# A nanobody against Corynebacterium chorismate lyase

## The starting design

The starting design was a 126-residue nanobody (VHH) that sat across a helix, strands and neighbouring loops of its target, chorismate lyase from Corynebacterium. All structures and binding effects described here were inferred by computation, not observed in experiments.

Target sequence: MTTALHPATHPELSLSGLLPRLVRQRWTTNTGLSDDGFCDSVATLPLSQNWSMTLRCTTSDGGINVSQRGLDELGVSIQHAWDFAAINLAEASRSEYGTQFWMRPASAVLGPGCPDGVQVATSRYPISSWLAHPRAFLLLDDHLHTILAAERLVYLVPDPATVIALAGVGHQEATAWAQRAQETRPRHRVQLSSVPLLLVQGFPQDYCLNT

Starting nanobody: QVQLQESGGGLVQAGGSLRLSCAASGNISSIAAMGWYRQAPGKERELVASISSGGRTKYADSVKGRFTISRDNAKNTVYLQMNSLKPEDTAVYYCAAIPWRLVGIDGNRRKSWAYWGQGTQVTVSS

The two are predicted to dock like this:
């Protein structure tokens, strides 16, 4: 009956180390209760019908998942921690020129014949974290609209480290390219989405015909 | 670094046409999009037209149907064909380029890290 989660907090757990992580909604709160009945589950905030946010905290050894117990020890609600995480996300990428990430044409990932689009990446954390808070997602979306000269964008997120924005595509075409993106995913990376996403009021949602 | 050289401005009567050119030199592969902005006296600089690396175009509402942005990739040059000019189109026109890797996104301010030309005056007389 020994669990690694019984020591509830890593000594480096802090508000300044929090980052948001995008996860599929079927990733639900684990209720792995200890013998004393406290909650060791990963702190989770729903973003939309299909998507949730969980928190990670950076440490000298890489990072840890943040539990409900961890939030209690930090003395913050999940909502407050989520907002801190968004601030930290922007600061983690900050340079003298503002937030820095790199892009390339979507065709570099999806191959020739793909719609006009870009792939976005960072070197420090999974780029999909930018979709896990409305302030971050709206900022990224606005920039990508400018680069693509687009009225509307569709997002493909085959894994946490790959975000592709496509311009000028409808549902059927976007669905086909989402499947193509999964085919190009490196085998060692965890799958996130095999369907296209839209930004709706700052939140990621599956692109569905019956919305 | 990217350097942008505008040309083609001048004085024209209302209803007339001008074609602006913007030649890019330097690290051309770093450019994701190019466009034209304008600034009239006492006003803020505003987007007129942009063109993505994939050829998509976007126009300010005030110029739709009258202005056309295009690109000659062989010459690394972007053009703005301005037809049916009006006195309210009078402004300094600036070419801009938006790089792939530089993103001026931060929490309190949205700023494109575009390269800018020196500007070319367009004056439309009535």
């Amino acid at each position: 009956m020994t669990t690694a989660l019984h020591p509830a907090t890593h000594p480096e757990l802090s508000l300044s180390g929090l980052l948001p992580r995008l996860v599929r909604q079927r990733w639900t709160t684990n209720t792995g209760l200890s013998d004393d009945g406290f909650c060791d589950s990963v702190a989770t905030l729903p973003l939309s019908q299909n998507w949730s946010m969980t928190l990670r905290c950076t440490t000298s050894d890489g990072g840890i998942n943040v539990s409900q117990r961890g939030l209690d020890e930090l003395g913050v609600s999940i909502q407050h921690a989520w907002d801190f995480a968004a601030i930290n996300l922007a600061e983690a990428s900050r340079s003298e020129y503002g937030t820095q990430f790199w892009m390339r044409p979507a065709s570099a990932v999806l191959g020739p014949g793909c719609p006009d689009g870009v792939q976005v990446a960072t070197s420090r954390y999974p780029i999909s974290s930018w979709l896990a808070h409305p302030r971050a997602f709206l900022l990224l979306d606005d920039h990508l609209h400018t680069i693509l000269a687009a009225e509307r964008l569709v997002y493909l997120v085959p894994d946490p480290a790959t975000v592709i924005a496509l311009a000028g595509v409808g549902h059927q075409e976007a669905t086909a390219w989402a499947q193509r993106a999964q085919e190009t995913r490196p085998r060692h990376r965890v799958q996130l989405s095999s369907v296209p996403l839209l930004l709706v009021q700052g939140f990621p949602q599956d692109y569905c015909l019956n919305t | 670094q990217v350097q942008l050289q505008e040309s083609g401005g001048g004085l024209v009567q209302a209803g007339g046409s001008l074609r602006l050119s913007c030649a890019a030199s330097g690290n051309i592969s770093s450019i994701a999009a190019m466009g034209w902005y304008r600034q009239a006296p006492g006003k803020e600089r505003e987007l007129v037209a942009s063109i993505s690396s994939g050829g998509r175009t976007k126009y300010a509402d005030s110029v739709k149907g009258r202005f056309t942005i295009s690109r000659d990739n062989a010459k690394n040059t972007v053009y703005l064909q301005m037809n049916s000019l009006k006195p309210e189109d009078t402004a300094v026109y600036y070419c801009a380029a938006i790089p792939w890797r530089l993103v001026g996104i931060d929490g309190n301010r949205r700023k494109s890290w575009a390269y800018w030309g020196q500007g070319t005056q367009v004056t439309v007389s009535s």

Numbering runs sequentially along each chain and follows no antibody scheme. The binder's Ala33 (CDR1) and Ile98 (CDR3) rested against Ile147 in the target helix. In CDR2, Ser52 hydrogen-bonded to target Asp116 and touched Leu148, Arg56 lay along target Asp116 and Ala167, and Lys58 met target Ala149. In CDR3, Trp100 covered the target's strand residues Met103, Arg104, Pro105 and Val118, while Ile105 nestled among target Phe101, Leu139 and His143.

Each step was compared with the reference, meaning the best design up to that point.

## Step 1: p.Ser112Arg

With p.Ser112Arg in CDR3, the nanobody outperformed the starting design in silico. Serine had made no consistent contact, whereas arginine reached the target helix, lying against Asp142 and His143 and forming a salt bridge with Asp142. A long, positive side chain apparently suited this acidic spot. The variant became the reference.

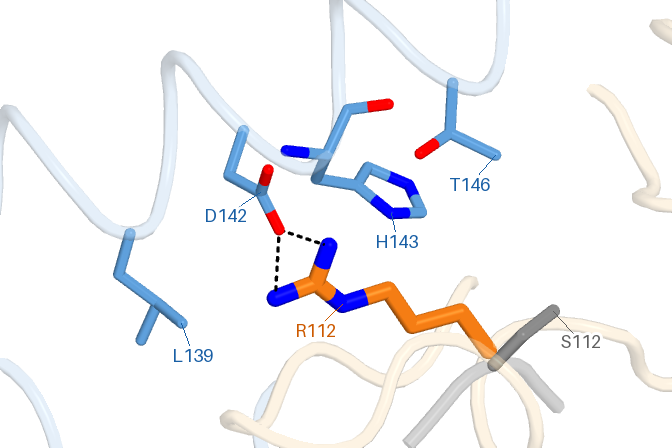
The p.Ser112Arg change, with the old side chain in gray, the new one in orange, and target Leu139, Asp142, His143 and Thr146 in blue. The close-ups each come from a single predicted structure, whose polar contacts are dashed; only those that persist from model to model count as bonds in the text.

## Step 2: p.Arg101Pro

The CDR3 change p.Arg101Pro ranked lower than the reference and was dropped. Proline touched target Trp102, as arginine had, and binder Arg112 even gained a hydrogen bond to target His143. The contacts therefore did not explain the decline, although proline's rigid ring and missing backbone NH may have been awkward beside a target strand.

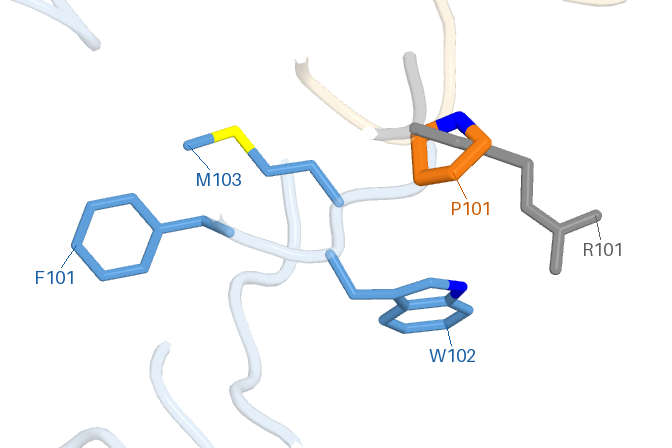
The p.Arg101Pro change beside target Phe101, Trp102 and Met103.

## Step 3: p.Arg56Ile

In CDR2, p.Arg56Ile ranked far lower than the reference, so arginine stayed. Besides lying along target Asp116 and Ala167, the arginine had hydrogen-bonded to the backbone of target Leu148. Isoleucine's side chain cannot make that bond, but the variant could not be placed reliably on the target, leaving the explanation tentative.

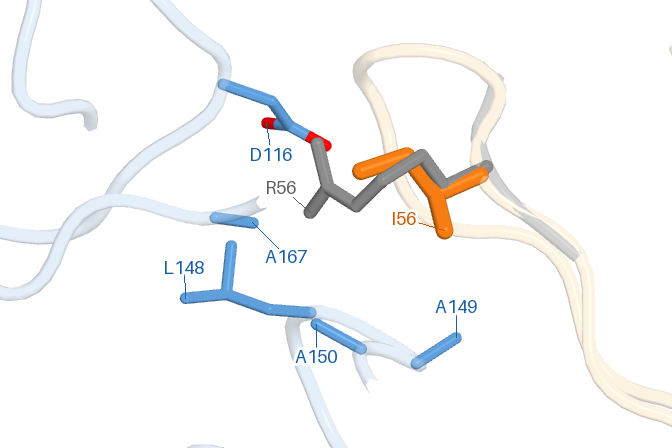
The p.Arg56Ile change with target Asp116, Leu148 and Ala167.

## Step 4: p.Arg101Gly

The CDR3 change p.Arg101Gly outperformed the reference in silico by a wide margin. Arginine's contact with target Trp102 gave way to a main-chain hydrogen bond between glycine and target Met103. Binder Val103 gained contact with target Phe101, and binder Ile105 with target Met103, although binder Leu102 lost its backbone bond to target Phe101.

Glycine can adopt backbone conformations that other residues disfavor, which probably let the loop settle more closely along the target strand. The new reference carried Gly101 and Arg112.

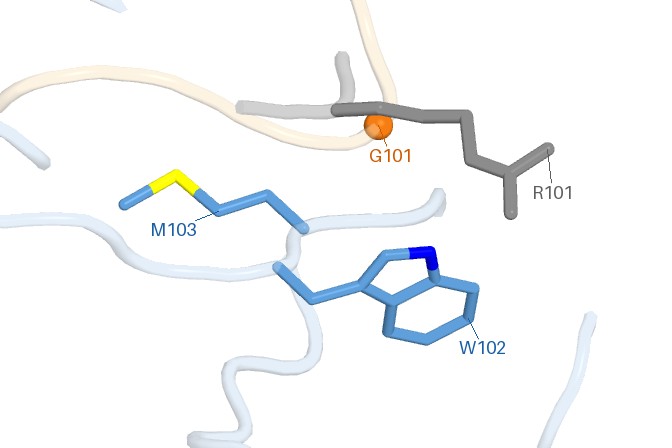
The p.Arg101Gly change beside target Trp102 and Met103.

## Step 5: p.Gly101Ser

At the same position, p.Gly101Ser ranked far lower and was discarded. Serine only grazed target Phe101 and Met103, and glycine's backbone bond disappeared. Binder Leu102 picked up contact with target Phe101, but binder Val103 lost its backbone bond to that residue and its packing against target Phe101 and Met103. Even a small side chain seemed enough to disturb the pairing.

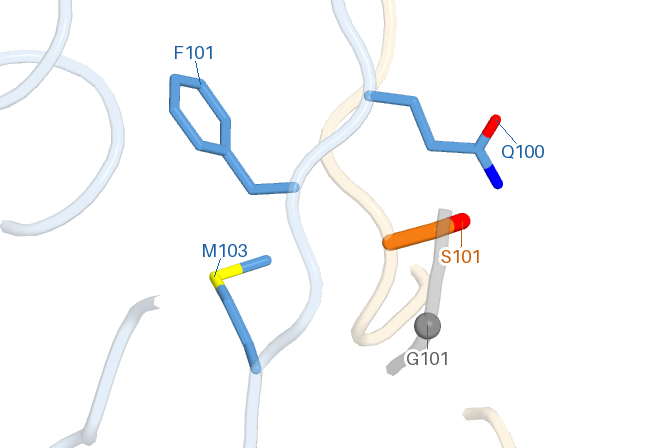
The p.Gly101Ser change near target Gln100, Phe101 and Met103, with the old binder superimposed on the new pose.

## Step 6: p.Arg56Asn

The CDR2 variant p.Arg56Asn ranked about level with the reference. Asparagine kept the hydrogen bond to the target's Leu148 backbone, and exchanged arginine's packing against target Asp116 and Ala167 for a hydrogen bond to Asp116 and contact with Ala149. Binder Arg112 also gained a hydrogen bond to target Thr146. A positive charge thus appeared dispensable at binder position 56, though the reference kept arginine.

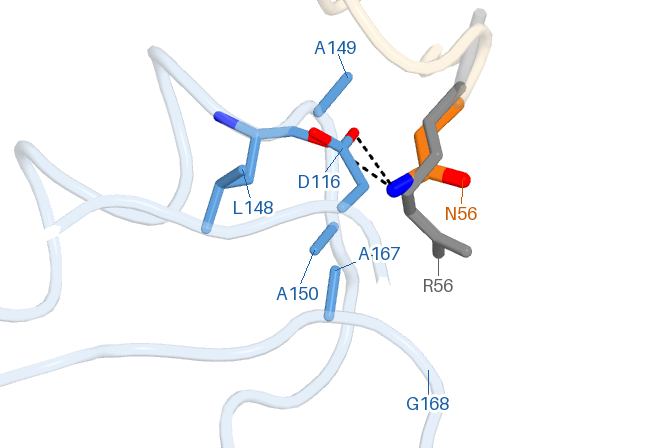
The p.Arg56Asn change with target Asp116, Leu148 and Ala149.

## Step 7: p.Arg56Lys

With p.Arg56Lys, the design underperformed the reference in silico and was set aside. Lysine preserved the charge but merely brushed target Asp116, Leu148 and Ala149, without the bond to the Leu148 backbone. Taken with the asparagine result, this suggested that a well-placed hydrogen-bond donor mattered more than charge.

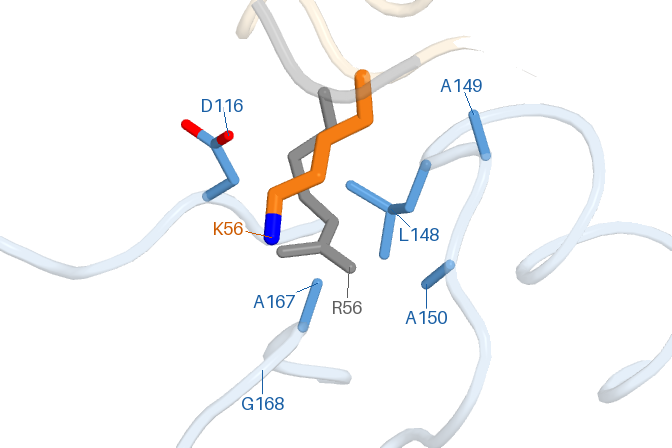
The p.Arg56Lys change near target Asp116, Leu148 and Ala149.

## Step 8: p.Gly101Met

Back in CDR3, p.Gly101Met ranked far below the reference, and glycine stayed. Methionine leaned on target Trp102 and gave up the backbone bond to target Met103. New backbone bonds joined binder Trp100 to target Met103 and binder Leu102 to target Phe101, but binder Leu102, Val103 and Ile105 lost contact with target Gln100, Phe101 and Met103, respectively. The loop seemed to have slipped back toward its arrangement with Arg101.

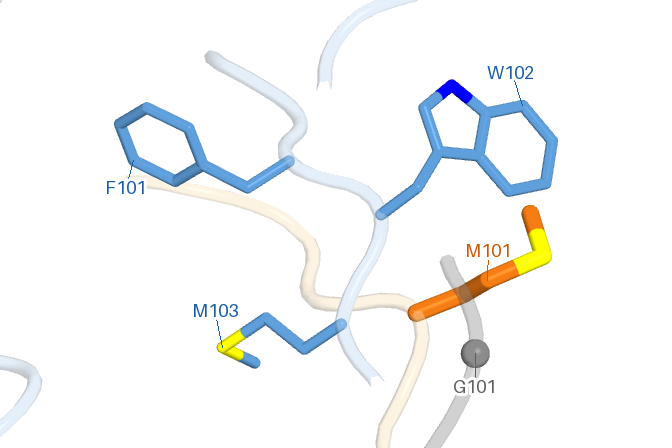
The p.Gly101Met change beside target Phe101, Trp102 and Met103.

## Step 9: p.Ser52Thr

The CDR2 change p.Ser52Thr underperformed heavily in silico and was not kept. Threonine touched target Leu148 and Ala149 but lacked serine's hydrogen bond to target Asp116. Binder Ala33 also parted from target Ile147, and binder Lys58 from target Ala149. The added methyl group may have turned the hydroxyl away and displaced the surrounding interface.

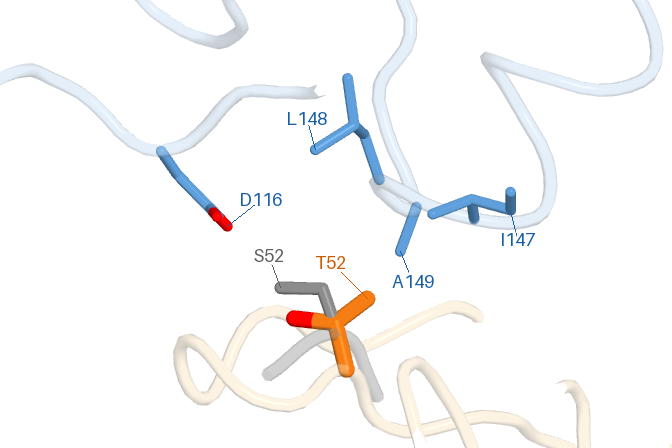
The p.Ser52Thr change with target Asp116, Ile147, Leu148 and Ala149.

## Step 10: p.Gly101Leu

The p.Gly101Leu variant ranked far lower, leaving the reference unchanged. Like methionine, leucine traded the backbone bond with target Met103 for contact with target Trp102. Binder Leu102 moved from target Gln100 to Phe101, Met103 and His143, while binder Val103 lost both its backbone bond and its packing with target Phe101. Extra hydrophobic contact apparently could not replace the main-chain pairing.

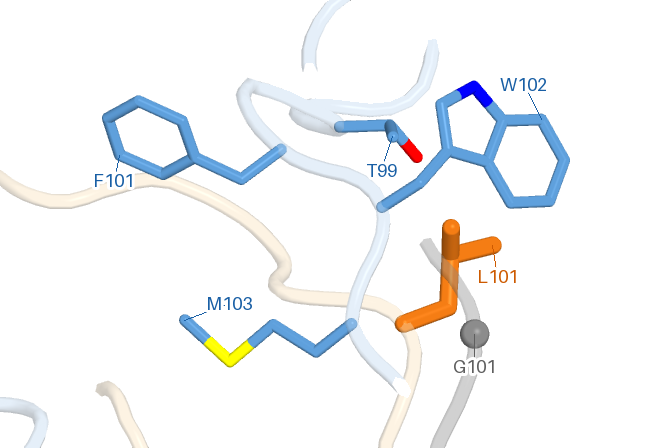
The p.Gly101Leu change beside target Thr99, Phe101, Trp102 and Met103.

## Step 11: p.Arg112Phe

Later in CDR3, p.Arg112Phe underperformed the reference in silico, so arginine was retained. The ring lay against target His143 and Thr146 but could not reproduce the salt bridge to Asp142. Binder Arg109 gained packing against target Asp142, while binder Ile105 lost touch with target Met103. Arginine's advantage here probably came from its charged tip more than its bulk.

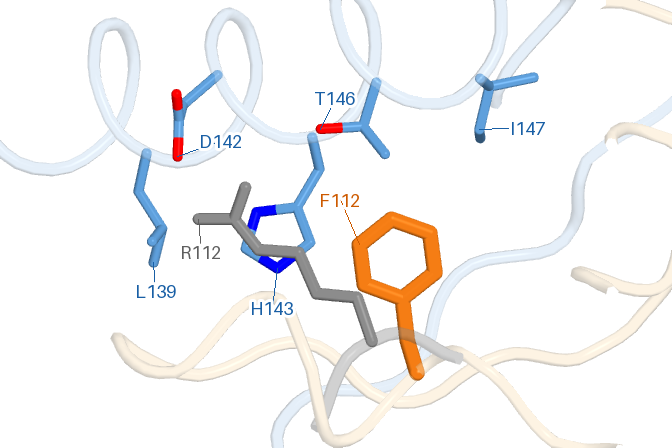
The p.Arg112Phe change with target Asp142, His143 and Thr146.

## Step 12: p.Arg56Leu

In CDR2, p.Arg56Leu ranked lower than the reference and was dropped. Leucine still met target Asp116, but lost the contact with target Ala167 and the bond to the Leu148 backbone. As with lysine, the missing hydrogen bond was a plausible cause.

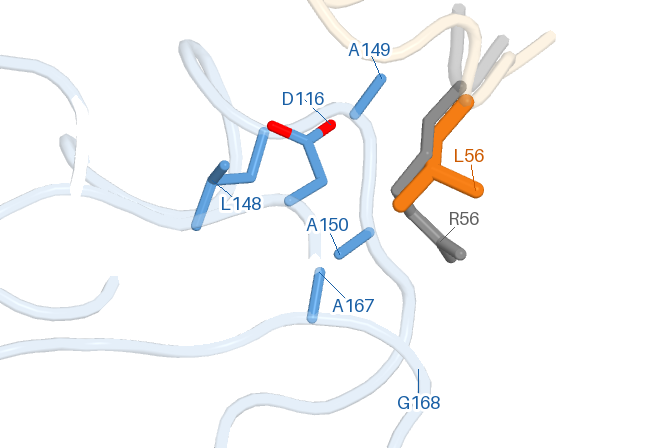
The p.Arg56Leu change near target Asp116, Leu148 and Ala167.

## Step 13: p.Ala33Asp

The CDR1 change p.Ala33Asp ranked far below the reference and was discarded. Alanine had rested on the target's hydrophobic Ile147, where a larger, charged group would likely be costly to bury. No dependable pose emerged for the variant, so this reading relied on the earlier structure alone.

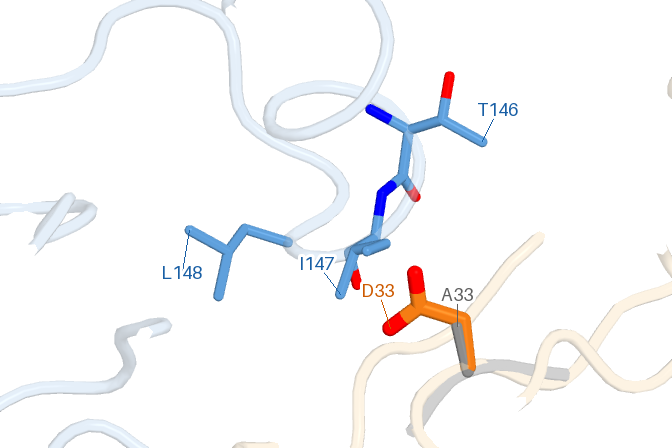
The p.Ala33Asp variant superimposed on the earlier design's pose, with target Thr146, Ile147 and Leu148.

## Step 14: p.Ile105Gln

With p.Ile105Gln in CDR3, the design greatly underperformed in silico, and isoleucine stayed. It had fitted against target Phe101, Met103, Leu139 and His143 while its backbone bonded to that of target Thr99. Glutamine left this largely hydrophobic patch, bonding instead to the backbone of target Tyr97 and touching Gly98. Binder Leu102 and Val103 also lost contact with target Gln100 and Met103, respectively, suggesting that isoleucine had anchored the loop.

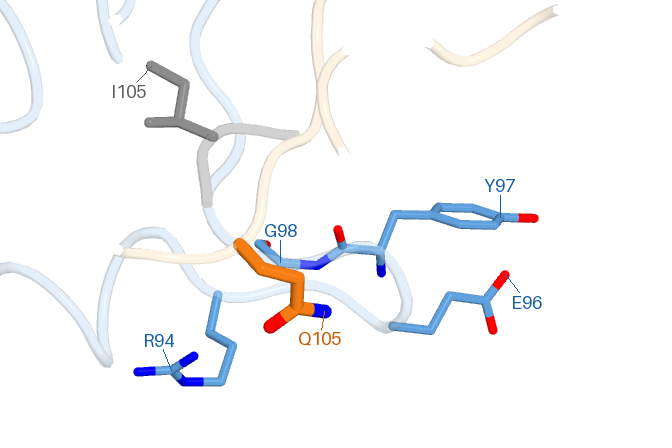
The p.Ile105Gln change near target Tyr97 and Gly98, with the old binder superimposed on the new pose.

## Step 15: p.Arg56Val

The CDR2 variant p.Arg56Val ranked far lower and was not kept. Valine touched target Asp116 and Ala149 but made no bond to the Leu148 backbone. Valine and isoleucine both fared worse than leucine, so branching next to the backbone may have added a penalty beyond the missing hydrogen bond.

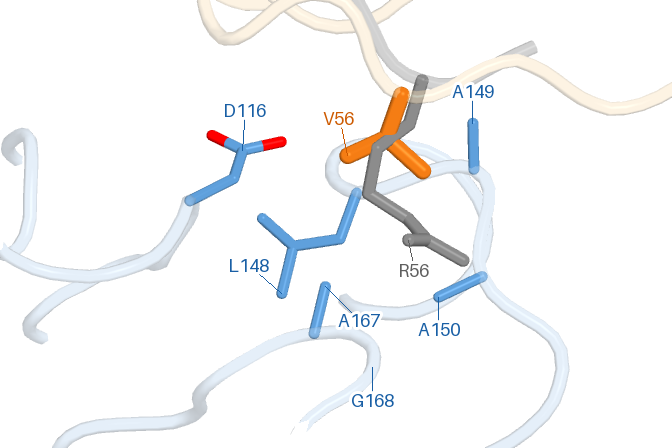
The p.Arg56Val change with target Asp116, Leu148 and Ala149.

## Step 16: p.Val103Ile

In CDR3, p.Val103Ile roughly matched the reference in silico. The backbone bond to target Phe101 and the contact with target Met103 survived, while packing against target Phe101 gave way to contact with His143. The position seemed to tolerate a slightly larger hydrophobic residue with the pairing intact. The reference retained valine.

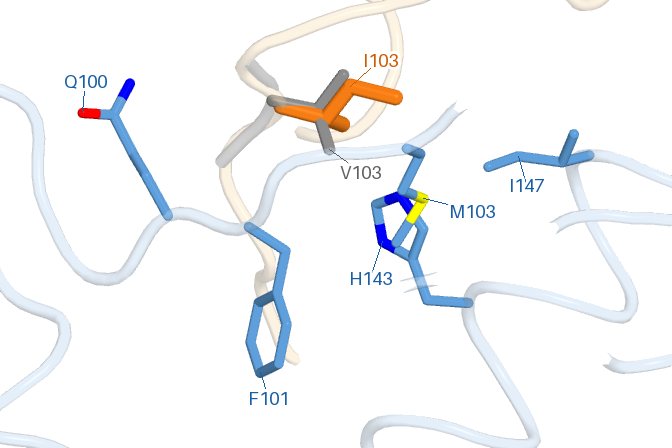
The p.Val103Ile change beside target Phe101, Met103 and His143.

## Step 17: p.Asp106Tyr

The CDR3 change p.Asp106Tyr ranked higher and was carried into the reference. Aspartate had only skimmed target Leu139, whereas tyrosine lay against the target loop at Tyr97 and Gly98 and hydrogen-bonded to the Tyr97 backbone. Binder Arg112 gained hydrogen bonds to target Thr146 and the Asp142 backbone. These gains apparently outweighed the contacts lost between binder Lys58 and target Ala149, and between binder Val103 and target Phe101.

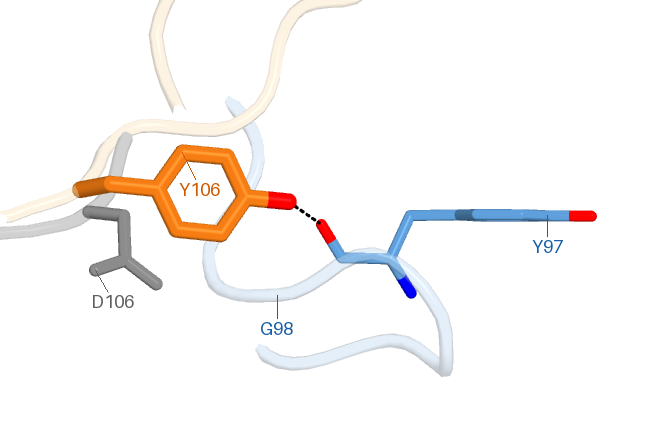
The p.Asp106Tyr change with target Tyr97 and Gly98.

## Step 18: p.Trp100Val

Also in CDR3, p.Trp100Val underperformed the reference in silico and was dropped. Tryptophan had spanned target Met103, Arg104, Pro105 and Val118, of which valine reached only Arg104. Binder Val103 regained contact with target Phe101 and binder Ile105 met target Trp130, but these did not seem to compensate for the broad indole ring.

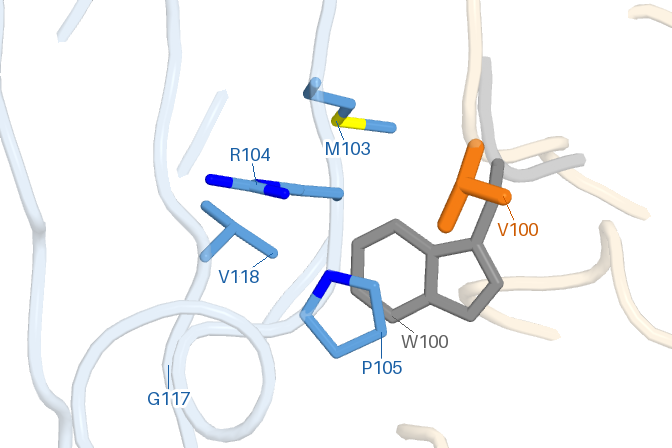
The p.Trp100Val change beside target Met103, Arg104, Pro105 and Val118.

## The final design: p.Arg101Gly, p.Asp106Tyr and p.Ser112Arg

The best design combined these three CDR3 changes. It ranked far higher than the starting nanobody, and its interface was predicted with confidence.

Final sequence: QVQLQESGGGLVQAGGSLRLSCAASGNISSIAAMGWYRQAPGKERELVASISSGGRTKYADSVKGRFTISRDNAKNTVYLQMNSLKPEDTAVYYCAAIPWGLVGIYGNRRKRWAYWGQGTQVTVSS

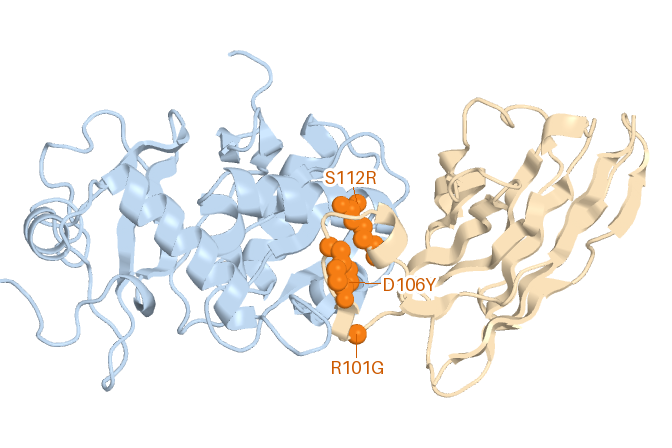
The whole final complex, with the target in pale blue, the binder in pale orange and the side chains that differ from the start as orange spheres.

## What this target wants from a binder

The predictions favored a CDR3 that paired backbone to backbone with the target, joining binder Gly101, Val103 and Ile105 to target Met103, Phe101 and Thr99, respectively. Along this binder loop, they preferred a broad aromatic ring at 100, glycine at 101, valine or isoleucine at 103, hydrophobic isoleucine at 105 and tyrosine over aspartate at 106.

Against the target helix, they favored positive charge near Asp142, which formed salt bridges with binder Arg112 and Arg109, and nonpolar residues at Ile147, supplied by binder Ala33 and Ile98. Binder positions 98 and 109 were never varied, so their importance was suggested by contacts alone. In CDR2, the preference was for a small serine at 52 bonding to target Asp116, and for arginine or asparagine at 56 bonding to the target's Leu148 backbone.

On the binder, the predictions disfavored every side chain tried at 101, an acid at 33, a polar replacement at 105, a small residue at 100 and hydrophobic residues at 56 or 112. Even conservative changes, threonine at 52 and lysine at 56, ranked lower, and each had lost a hydrogen bond to the target.